# Editing an antibody Fv against an ArnR1-like winged helix protein

The target was an ArnR1-like winged helix-turn-helix domain-containing protein from Candidatus Marsarchaeota: MRDSVLSKLLTTHTTKRYRRSLLEIRMSILQAVYEGAELPTQIMFKANLSWNALQEHLSYLMYLGLVDEKNVRGHKRYTITERALRVLAVYDDLTREILGVDEKNRLL

The starting antibody Fv was: VH: EVQLVESGGGLVQPGGSLRLSCAASGYTISSDWIHWVRQAPGKGLEWIGGIDPSSGDTIFSPKFKGRFTISADTSKNTAYLQMNSLRAEDTAVYYCARRNPGYAFAYWGQGTLVTVSS VL: DIQMTQSPSSLSASVGDRVTITCRASSSISRLFLHWYQQKPGKAPKLLIYSADKLQSGVPSRFSGSRSGTDFTLTISSLQPEDFATYYCQQSASGYTFGQGTKVEIK

The predicted pose of the binder on its target:
């Protein structure tokens, strides 16, 4: 008899069924904005997020002082802050040290 | 599509003042920072400073702080570099540039020549 | 203040040559903050590579960038006639500072 609960746990941990952590998602948003995605739809595409998920993360990132929101001709646009640049740099160094160079491609 | 055009260069005597303009088209300048970079004849590139037109915040190379100021008029989609107490060593081509991606300068104007000579 | 030192200051090369230009920052910087530009006489600089190794849109794939230790490098794998220009690195970690430039001339 196969234990479906044990099988699910092992599958989650061993098959690399990749679910991004909260950290990975938020870093992918910062990376997207850093690379020039300023509109919500561009950020959604680059970070692979739904509208509702993006709005929730953007609210928290703005609260932390990592993202600024601008109103340009009635449209919301986003930039990262100086603090976010330092966070991106630390994350990039960490990722290269621990996960190897190719792991950063998953964040795009 | 995105264009930056500098203007206002010319001949000026030492001690004089000059205001350069950077007129943007194809985008709205309040969406990102605009920077000023100069290049003396036969020399390398030198960053002066920049402005976020949406907030009016500026940043300057320590070399230029106090002598040069940067401003923007979002209604004219234009940034400005005010240069005071000009010296011969300020003779250069002056460029404006828009940052991104990666906070690099991806869009540049063609430059405007400022000559400071007695 | 982060100073950027390029080497060599100039070089002569033939079409088809592999060219390598090196840039070193006076303080350690993240590769995210290192960028490369090309400038031809009488023209504005053109962004080639941002964040050390990311190719700007429209730039030929013969251009590449990398980091080795404390040095950043720009490589042109097979030099073309239109590649004779001056190349600048730039840091954006603390303000903005350009290297002094490397002039690539026809041999």
């Amino acid at each position: 008899m196969r234990d479906s609960v044990l099988s699910k746990l092992l599958t989650t941990h061993t098959t690399k069924r990749y679910r991004r952590s909260l950290l990975e998602i938020r870093m992918s948003i910062l990376q997207a904005v850093y690379e020039g995605a300023e509109l919500p739809t561009q950020i959604m595409f680059k970070a692979n997020l739904s509208w509702n998920a993006l709005q929730e993360h953007l609210s928290y990132l703005m609260y932390l002082g990592l993202v600024d929101e601008k109103n340009v001709r009635g449209h919301k646009r986003y930039t990262i802050t100086e603090r976010a640049l330092r966070v991106l740099a630390v994350y990039d160094d960490l990722t290269r040290e621990i996960l190897g160079v190719d792991e950063k491609n998953r964040l795009l | 599509e995105v264009q930056l055009v500098e203007s206002g260069g010319g001949l000026v005597q030492p001690g004089g003042s000059l205001r350069l303009s950077c007129a943007a088209s194809g985008y709205t300048i309040s969406s990102d920072w605009i920077h000023w970079v100069r290049q003396a004849p036969g020399k390398g590139l030198e960053w002066i400073g920049g402005i976020d037109p949406s907030s009016g915040d500026t940043i300057f190379s320590p070399k230029f702080k106090g002598r040069f100021t940067i401003s923007a008029d979002t209604s004219k989609n234009t940034a400005y570099l005010q240069m005071n107490s000009l010296r011969a060593e300020d003779t250069a081509v002056y460029y404006c540039a828009r940052r991104n991606p990666g906070y690099a300068f991806a869009y540049w104007g063609q430059g405007t020549l400022v000559t400071v000579s007695s | 203040d982060i100073q950027m030192t390029q080497s060599p200051s100039s070089l002569s090369a033939s079409v088809g040559d592999r060219v390598t230009i090196t840039c070193r920052a006076s303080s350690s910087i993240s590769r995210l903050f290192l960028h490369w530009y090309q400038q031809k006489p009488g023209k504005a600089p053109k962004l080639l590579i941002y964040s050390a190794d990311k190719l700007q849109s429209g730039v030929p794939s013969r251009f590449s960038g990398s980091r080795s230790g404390t040095d950043f490098t720009l490589t042109i794998s097979s030099l073309q006639p239109e590649d004779f220009a001056t190349y600048y690195c730039q840091q954006s970690a603390s303000g903005y500072t350009f290297g002094q430039g490397t002039k690539v001339e026809i041999k």

The starting site centred on a largely helical target surface, where Tyr34, Ile80, Leu85, Leu88 and Ala89 met CDR-H3 and CDR-L1. Salt bridges reached target Glu35, Lys70, Asp92 and Arg96.

All structures and outcomes here were computed by a structure prediction model, not measured, and real binding may differ. Numbering is sequential along each chain, and residues not assigned to the heavy or light chain belong to the target.

## 1. Light Ser30Arg/Arg31Gly/Ser51Asp

With light Ser30Arg/Arg31Gly/Ser51Asp, the design ranked far worse than the start, which remained the incumbent. Light Ser30 had rested against Ala89, light Arg31 had formed a salt bridge with Asp92, and light Ser51 had hydrogen-bonded to Tyr34. The edited Fv could not be placed reliably, so its contacts were unknown.

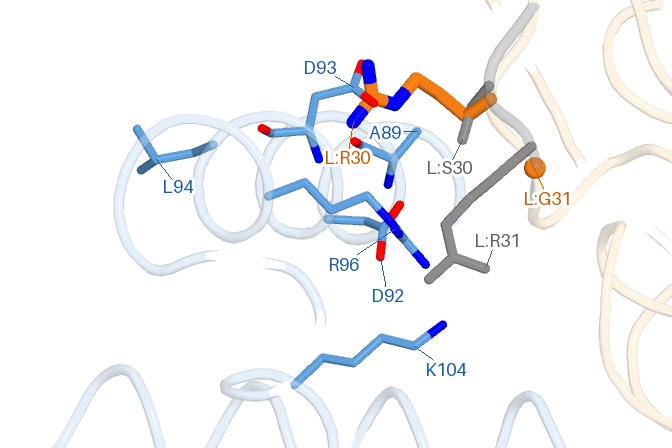
Light Ser30Arg/Arg31Gly is overlaid on the earlier pose near Ala89, Asp92 and Arg96, with old side chains gray, new ones orange and target residues blue. Throughout, dashed lines are the polar contacts of just the one model drawn; the text follows the consensus of the predictions, so the two can differ.

## 2. Heavy Pro101Val

Heavy Pro101Val raised predicted affinity and was carried forward. Valine lay against Glu35 just as proline had, so the contacts did not explain the gain. Removing the proline ring may have let the CDR-H3 backbone settle more comfortably.

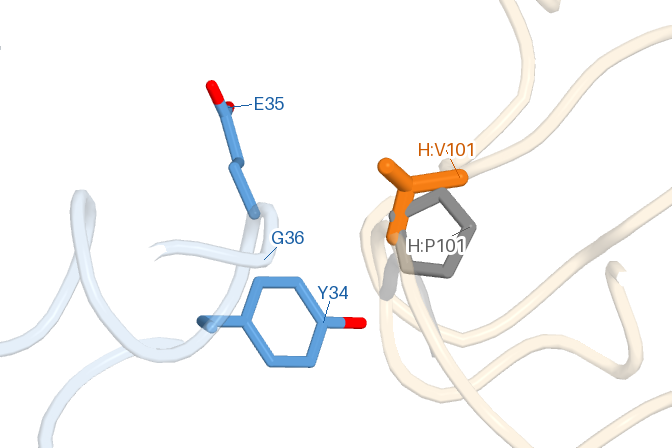
Heavy Pro101Val is shown beside target Tyr34, Glu35 and Gly36.

## 3. Heavy Asp32Ser/Gly102Ala/Tyr103Trp and light Leu32Tyr

Combining heavy Asp32Ser/Gly102Ala/Tyr103Trp with light Leu32Tyr made the modelled interface deteriorate sharply. The Fv adopted a different pose, in which heavy Ala102 and Trp103 only grazed the target, without their predecessors' hydrogen bonds to Tyr34 and Ile80. That loss may have outweighed both the removal of heavy Asp32 from beside the like-charged Glu38 and a new hydrogen bond from light Tyr32 to Gln31.

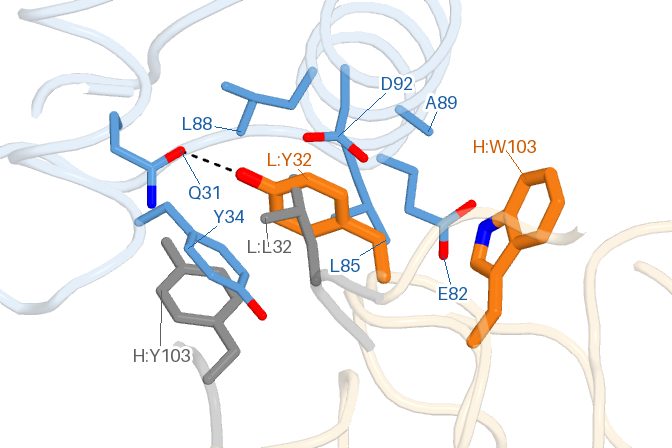
Light Leu32Tyr and heavy Tyr103Trp are shown with target Gln31, Tyr34, Glu82 and Leu85.

## 4. Light Leu32Tyr

On its own, light Leu32Tyr ranked worse than the incumbent. Leucine had contacted Tyr34, Leu88 and Asp92. Tyrosine added Leu85, Ala89 and a hydrogen bond to Gln31, but gave up Asp92 and a backbone hydrogen bond to Tyr34. The pose shifted, bringing heavy Arg99 and Tyr103 to Glu82 while parting heavy Thr28 from Val72 and Arg73, and heavy Asp52 from Lys70. In this background, the exchange apparently did not pay.

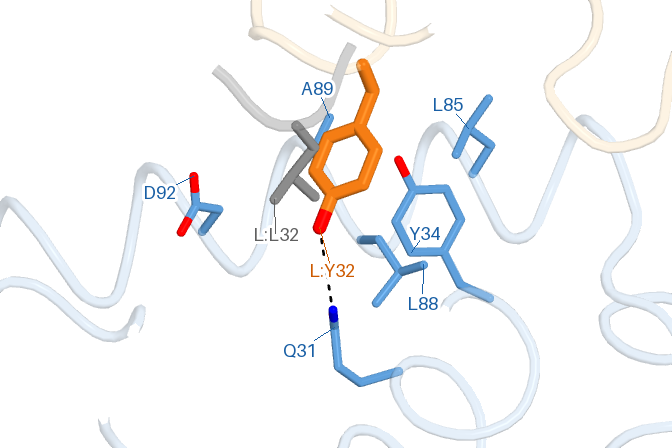
Light Leu32Tyr is shown among target Gln31, Tyr34, Leu85 and Leu88.

## 5. Light Arg31Lys

Predicted affinity fell steeply with light Arg31Lys. The arginine had paired with Asp92 and lain against Arg96 despite their like charges, whereas the lysine design had no dependable pose. Lysine keeps the charge but lacks the flat guanidinium group, on which this particular incumbent may have relied.

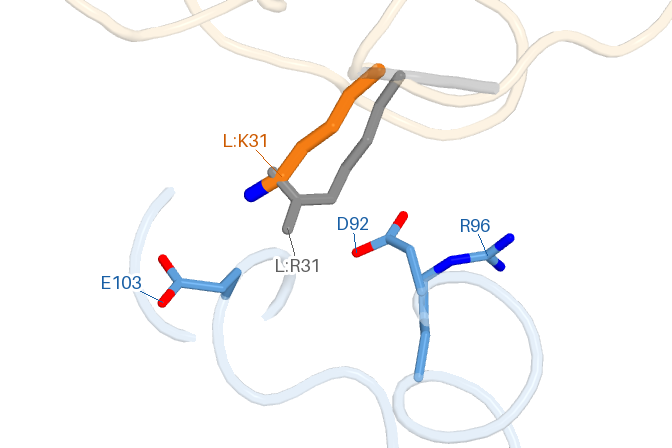
Light Arg31Lys is shown near target Asp92, Arg96 and Glu103.

## 6. Heavy Asp52Tyr

The heavy Asp52Tyr design ranked far worse. Aspartate in this CDR-H2 position had formed a salt bridge with Lys70, and the neutral tyrosine found no lasting partner. The Fv shifted toward Glu82 much as in design 4, plausibly gaining too little there to offset its losses.

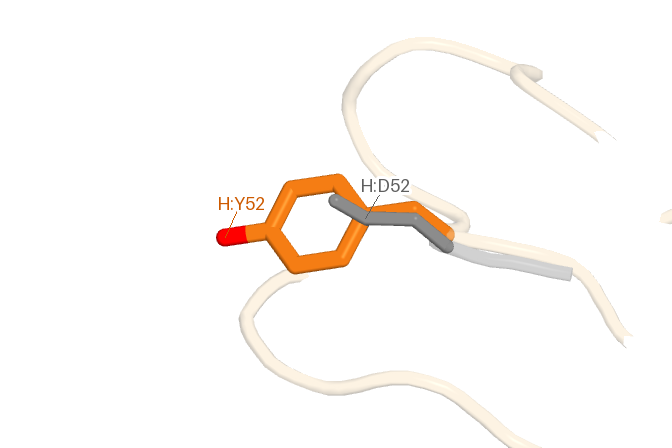
Heavy Asp52Tyr is shown with the old binder overlaid on the new pose and no target residue near enough to draw.

## 7. Light Ser30Asn/Leu32Tyr/Ser51Gly

With light Ser30Asn/Leu32Tyr/Ser51Gly, the modelled interface improved, giving a new incumbent. Where serine had simply touched Ala89, light Asn30 also hydrogen-bonded to its backbone and to Asp92 and Asp93. Light Tyr32 again reached Gln31, while light position 51 stayed at the fringe of Tyr34. The pose shifted, exchanging the salt bridge at Lys70 for one between heavy Arg99 and Glu82.

Since light Leu32Tyr alone had ranked worse, one or both companion edits made the difference. The hydrogen bonds of the asparagine amide were the likelier explanation, although no design isolated them.

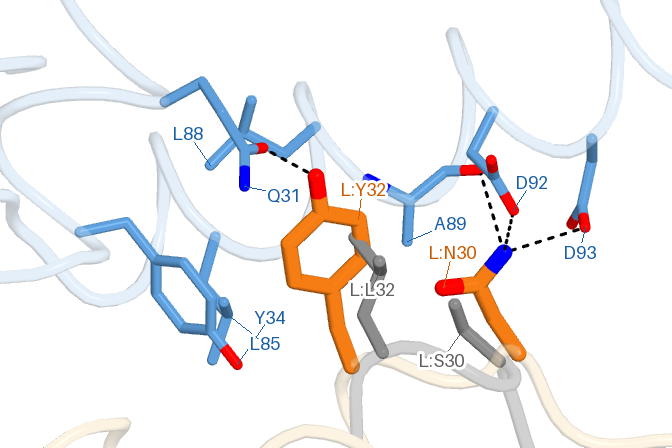
Light Ser30Asn/Leu32Tyr is shown with target Gln31, Tyr34, Ala89, Asp92 and Asp93.

## 8. Heavy Ser55Asp

Heavy Ser55Asp left predicted affinity essentially unchanged and was not retained. Neither side chain at this CDR-H2 position engaged the target consistently, which probably explained why the added charge mattered so little.

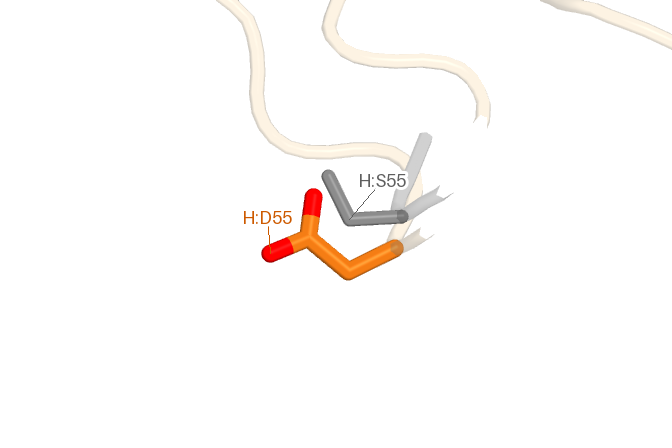
Heavy Ser55Asp is shown with no target residue close enough to draw.

## 9. Heavy Asp32Gln/Tyr103Leu and light Phe33Leu

The design carrying heavy Asp32Gln/Tyr103Leu and light Phe33Leu ranked far worse and yielded no trustworthy pose. Heavy Asp32 had lacked a stable contact, but heavy Tyr103 had hydrogen-bonded to the backbone of Ile80 and Glu82, and light Phe33 had covered Leu85, Arg86 and Ala89. Replacing both rings with leucine may have loosened the packing around Leu85, though the effects could not be separated.

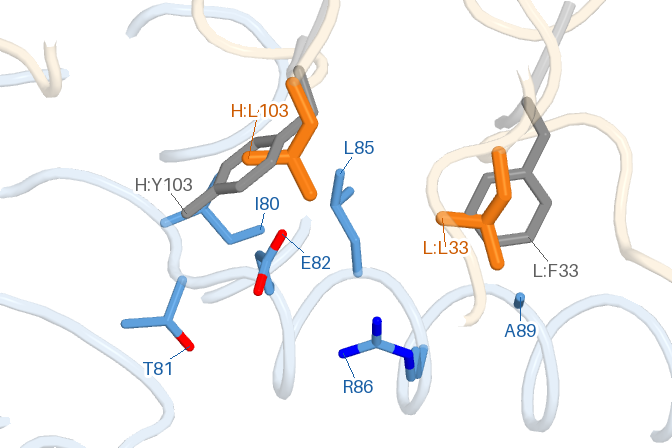
Heavy Tyr103Leu and light Phe33Leu are shown with target Ile80, Glu82, Leu85 and Ala89.

## 10. Heavy Thr28Ser/Gly102Ala/Tyr103Gln and light Arg31Lys

Heavy Thr28Ser/Gly102Ala/Tyr103Gln together with light Arg31Lys ranked better, and all were carried forward. Heavy Ala102 settled against Tyr34, which glycine had only brushed. Heavy Gln103 gave up tyrosine's bonds to the target backbone but hydrogen-bonded to Glu82 and stayed against Leu85. Heavy position 28 remained without a steady partner.

Light Lys31 touched Asp92 without a salt bridge, and light Arg67, in the framework, took over that pairing. This may explain why lysine was tolerated here but not in design 5. No single edit could be credited with the gain.

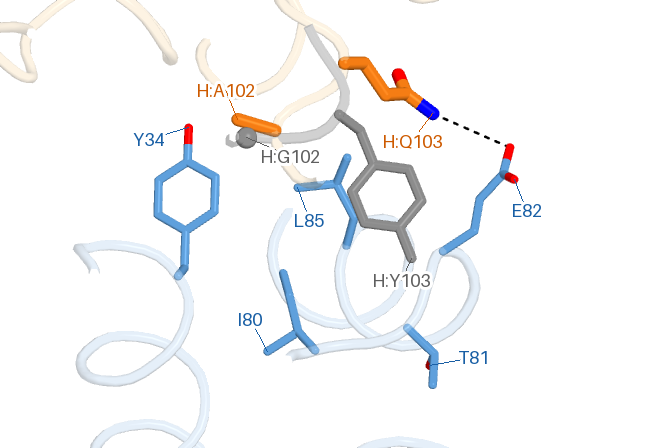
Heavy Gly102Ala/Tyr103Gln is shown beside target Tyr34, Ile80, Glu82 and Leu85.

## 11. Light Tyr32Val/Tyr50Leu/Lys54His

After light Tyr32Val/Tyr50Leu/Lys54His, predicted affinity fell. Light Val32 made a backbone hydrogen bond to Tyr34 but no longer reached Gln31, Leu85 or Ala89. Light Leu50 preserved the contact with Tyr34, while light His54 touched Glu35 without lysine's salt bridge. Both the shorter reach of valine and the largely neutral character of histidine could have contributed.

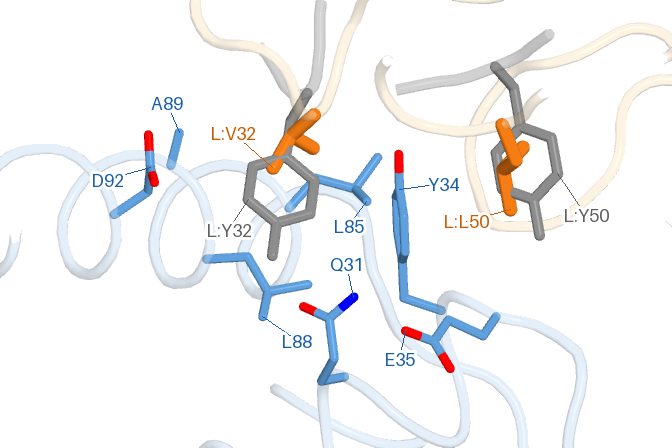
Light Tyr32Val/Tyr50Leu is shown with target Gln31, Tyr34, Glu35 and Leu88.

## 12. Light Asn30Thr/Lys31Leu/Tyr50Phe/Gly51Tyr

Under light Asn30Thr/Lys31Leu/Tyr50Phe/Gly51Tyr, the modelled interface deteriorated severely. The edits removed the amide that had bonded to Ala89, Asp92 and Asp93, took a positive charge away from Asp92, and added bulk beside Tyr34. Any of these could have mattered, but the placement was too uncertain to show new contacts.

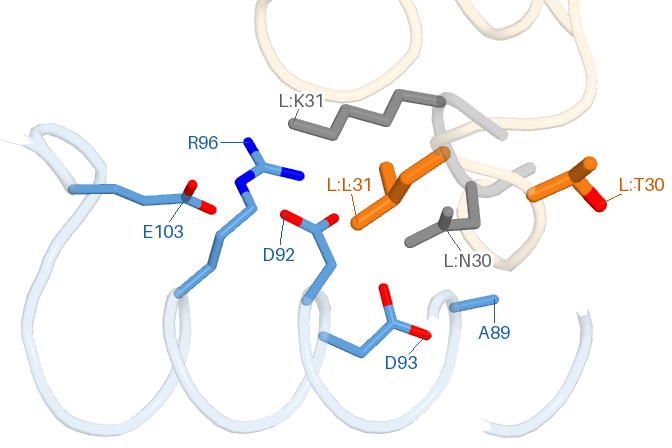
Light Asn30Thr/Lys31Leu is overlaid on the earlier pose near target Ala89, Asp92 and Asp93.

## 13. Light Tyr50Trp

Light Tyr50Trp ranked about level with the incumbent and was not kept. The larger ring maintained the contact with Tyr34 and extended to Glu35. This framework position evidently had room for another aromatic residue, but the extra contact brought no clear benefit.

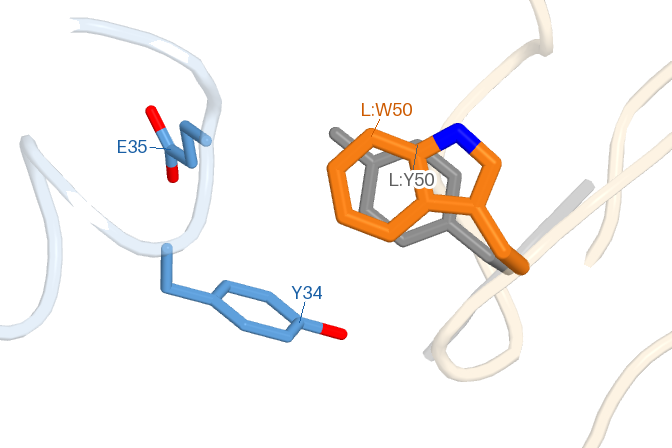
Light Tyr50Trp is shown beside target Tyr34 and Glu35.

## 14. Heavy Ala102Arg and light Phe33Leu/Tyr50Asp/Gly51Leu

With heavy Ala102Arg and light Phe33Leu/Tyr50Asp/Gly51Leu, predicted affinity fell sharply. Heavy Ala102 and light Tyr50 and Gly51 had all bordered Tyr34, while light Phe33 had lain over Leu85 and Ala89. Crowding Tyr34 with bulk and charge was a plausible cause, as was losing the phenyl ring, but no reliable pose emerged to distinguish them.

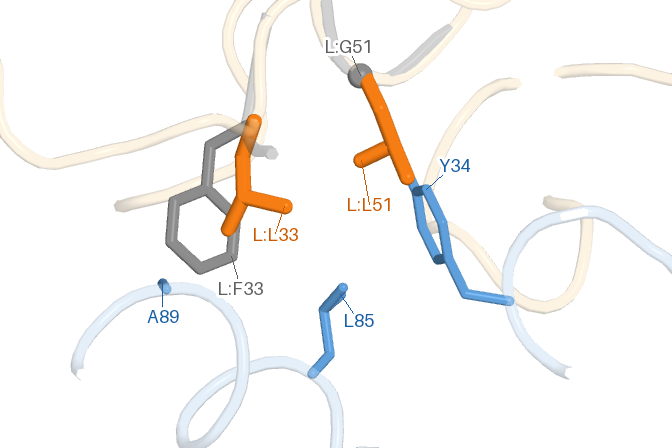
Light Phe33Leu/Gly51Leu is overlaid on the earlier pose with target Tyr34, Leu85 and Ala89.

## 15. Light Gly51Arg

Light Gly51Arg ranked far worse. Glycine had scarcely reached Tyr34, whereas arginine pressed against it and hydrogen-bonded to its backbone. However, packing was lost between light Tyr32 and Gln31, light Tyr50 and Tyr34, and light Lys54 and Glu35. The long side chain appeared to gain its contacts by displacing its neighbours.

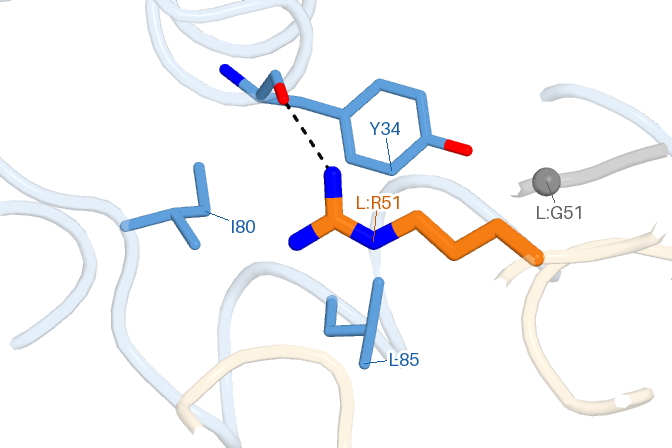
Light Gly51Arg is shown with target Tyr34, Ile80 and Leu85.

## The best design and what the target favors

Design 10 was the best overall, ranking far better than the start with a confidently modelled interface. It carried heavy Thr28Ser/Pro101Val/Gly102Ala/Tyr103Gln and light Ser30Asn/Arg31Lys/Leu32Tyr/Ser51Gly.

Its sequence was: VH: EVQLVESGGGLVQPGGSLRLSCAASGYSISSDWIHWVRQAPGKGLEWIGGIDPSSGDTIFSPKFKGRFTISADTSKNTAYLQMNSLRAEDTAVYYCARRNVAQAFAYWGQGTLVTVSS VL: DIQMTQSPSSLSASVGDRVTITCRASSSINKYFLHWYQQKPGKAPKLLIYGADKLQSGVPSRFSGSRSGTDFTLTISSLQPEDFATYYCQQSASGYTFGQGTKVEIK

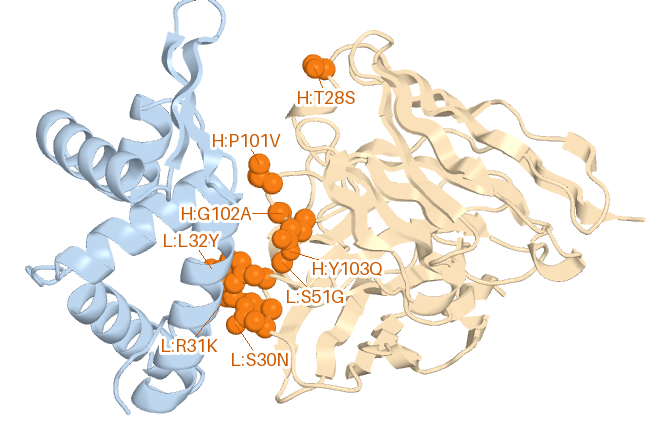
The whole final complex is shown with the target pale blue, the binder pale orange and side chains that differ from the start as orange spheres.

The predictions favored aromatic cover for the target's hydrophobic patch of Tyr34, Leu85, Leu88 and Ala89. Light Tyr32, Phe33 and Tyr50 supplied it, with tryptophan about equivalent at light 50. Compact nonpolar residues at heavy 101 and 102 completed the packing against Ile80 and Tyr34.

Around this patch, they favored hydrogen-bond donors and positive charges facing the target's acids: light Asn30 at Asp92 and Asp93, light Arg67 at Asp92, light Lys54 at Glu35, and heavy Arg99 and Gln103 at Glu82. Every incumbent also kept a basic residue at light 31. Most of these preferences were inferred from contacts and grouped edits.

The predictions disfavored bulk at light 51, and designs that removed light Phe33 or a salt bridge without compensation ranked poorly. Context also mattered: light Leu32Tyr and Arg31Lys each lowered predicted affinity alone, yet both belonged to the best design, where other light-chain residues bonded to Asp92.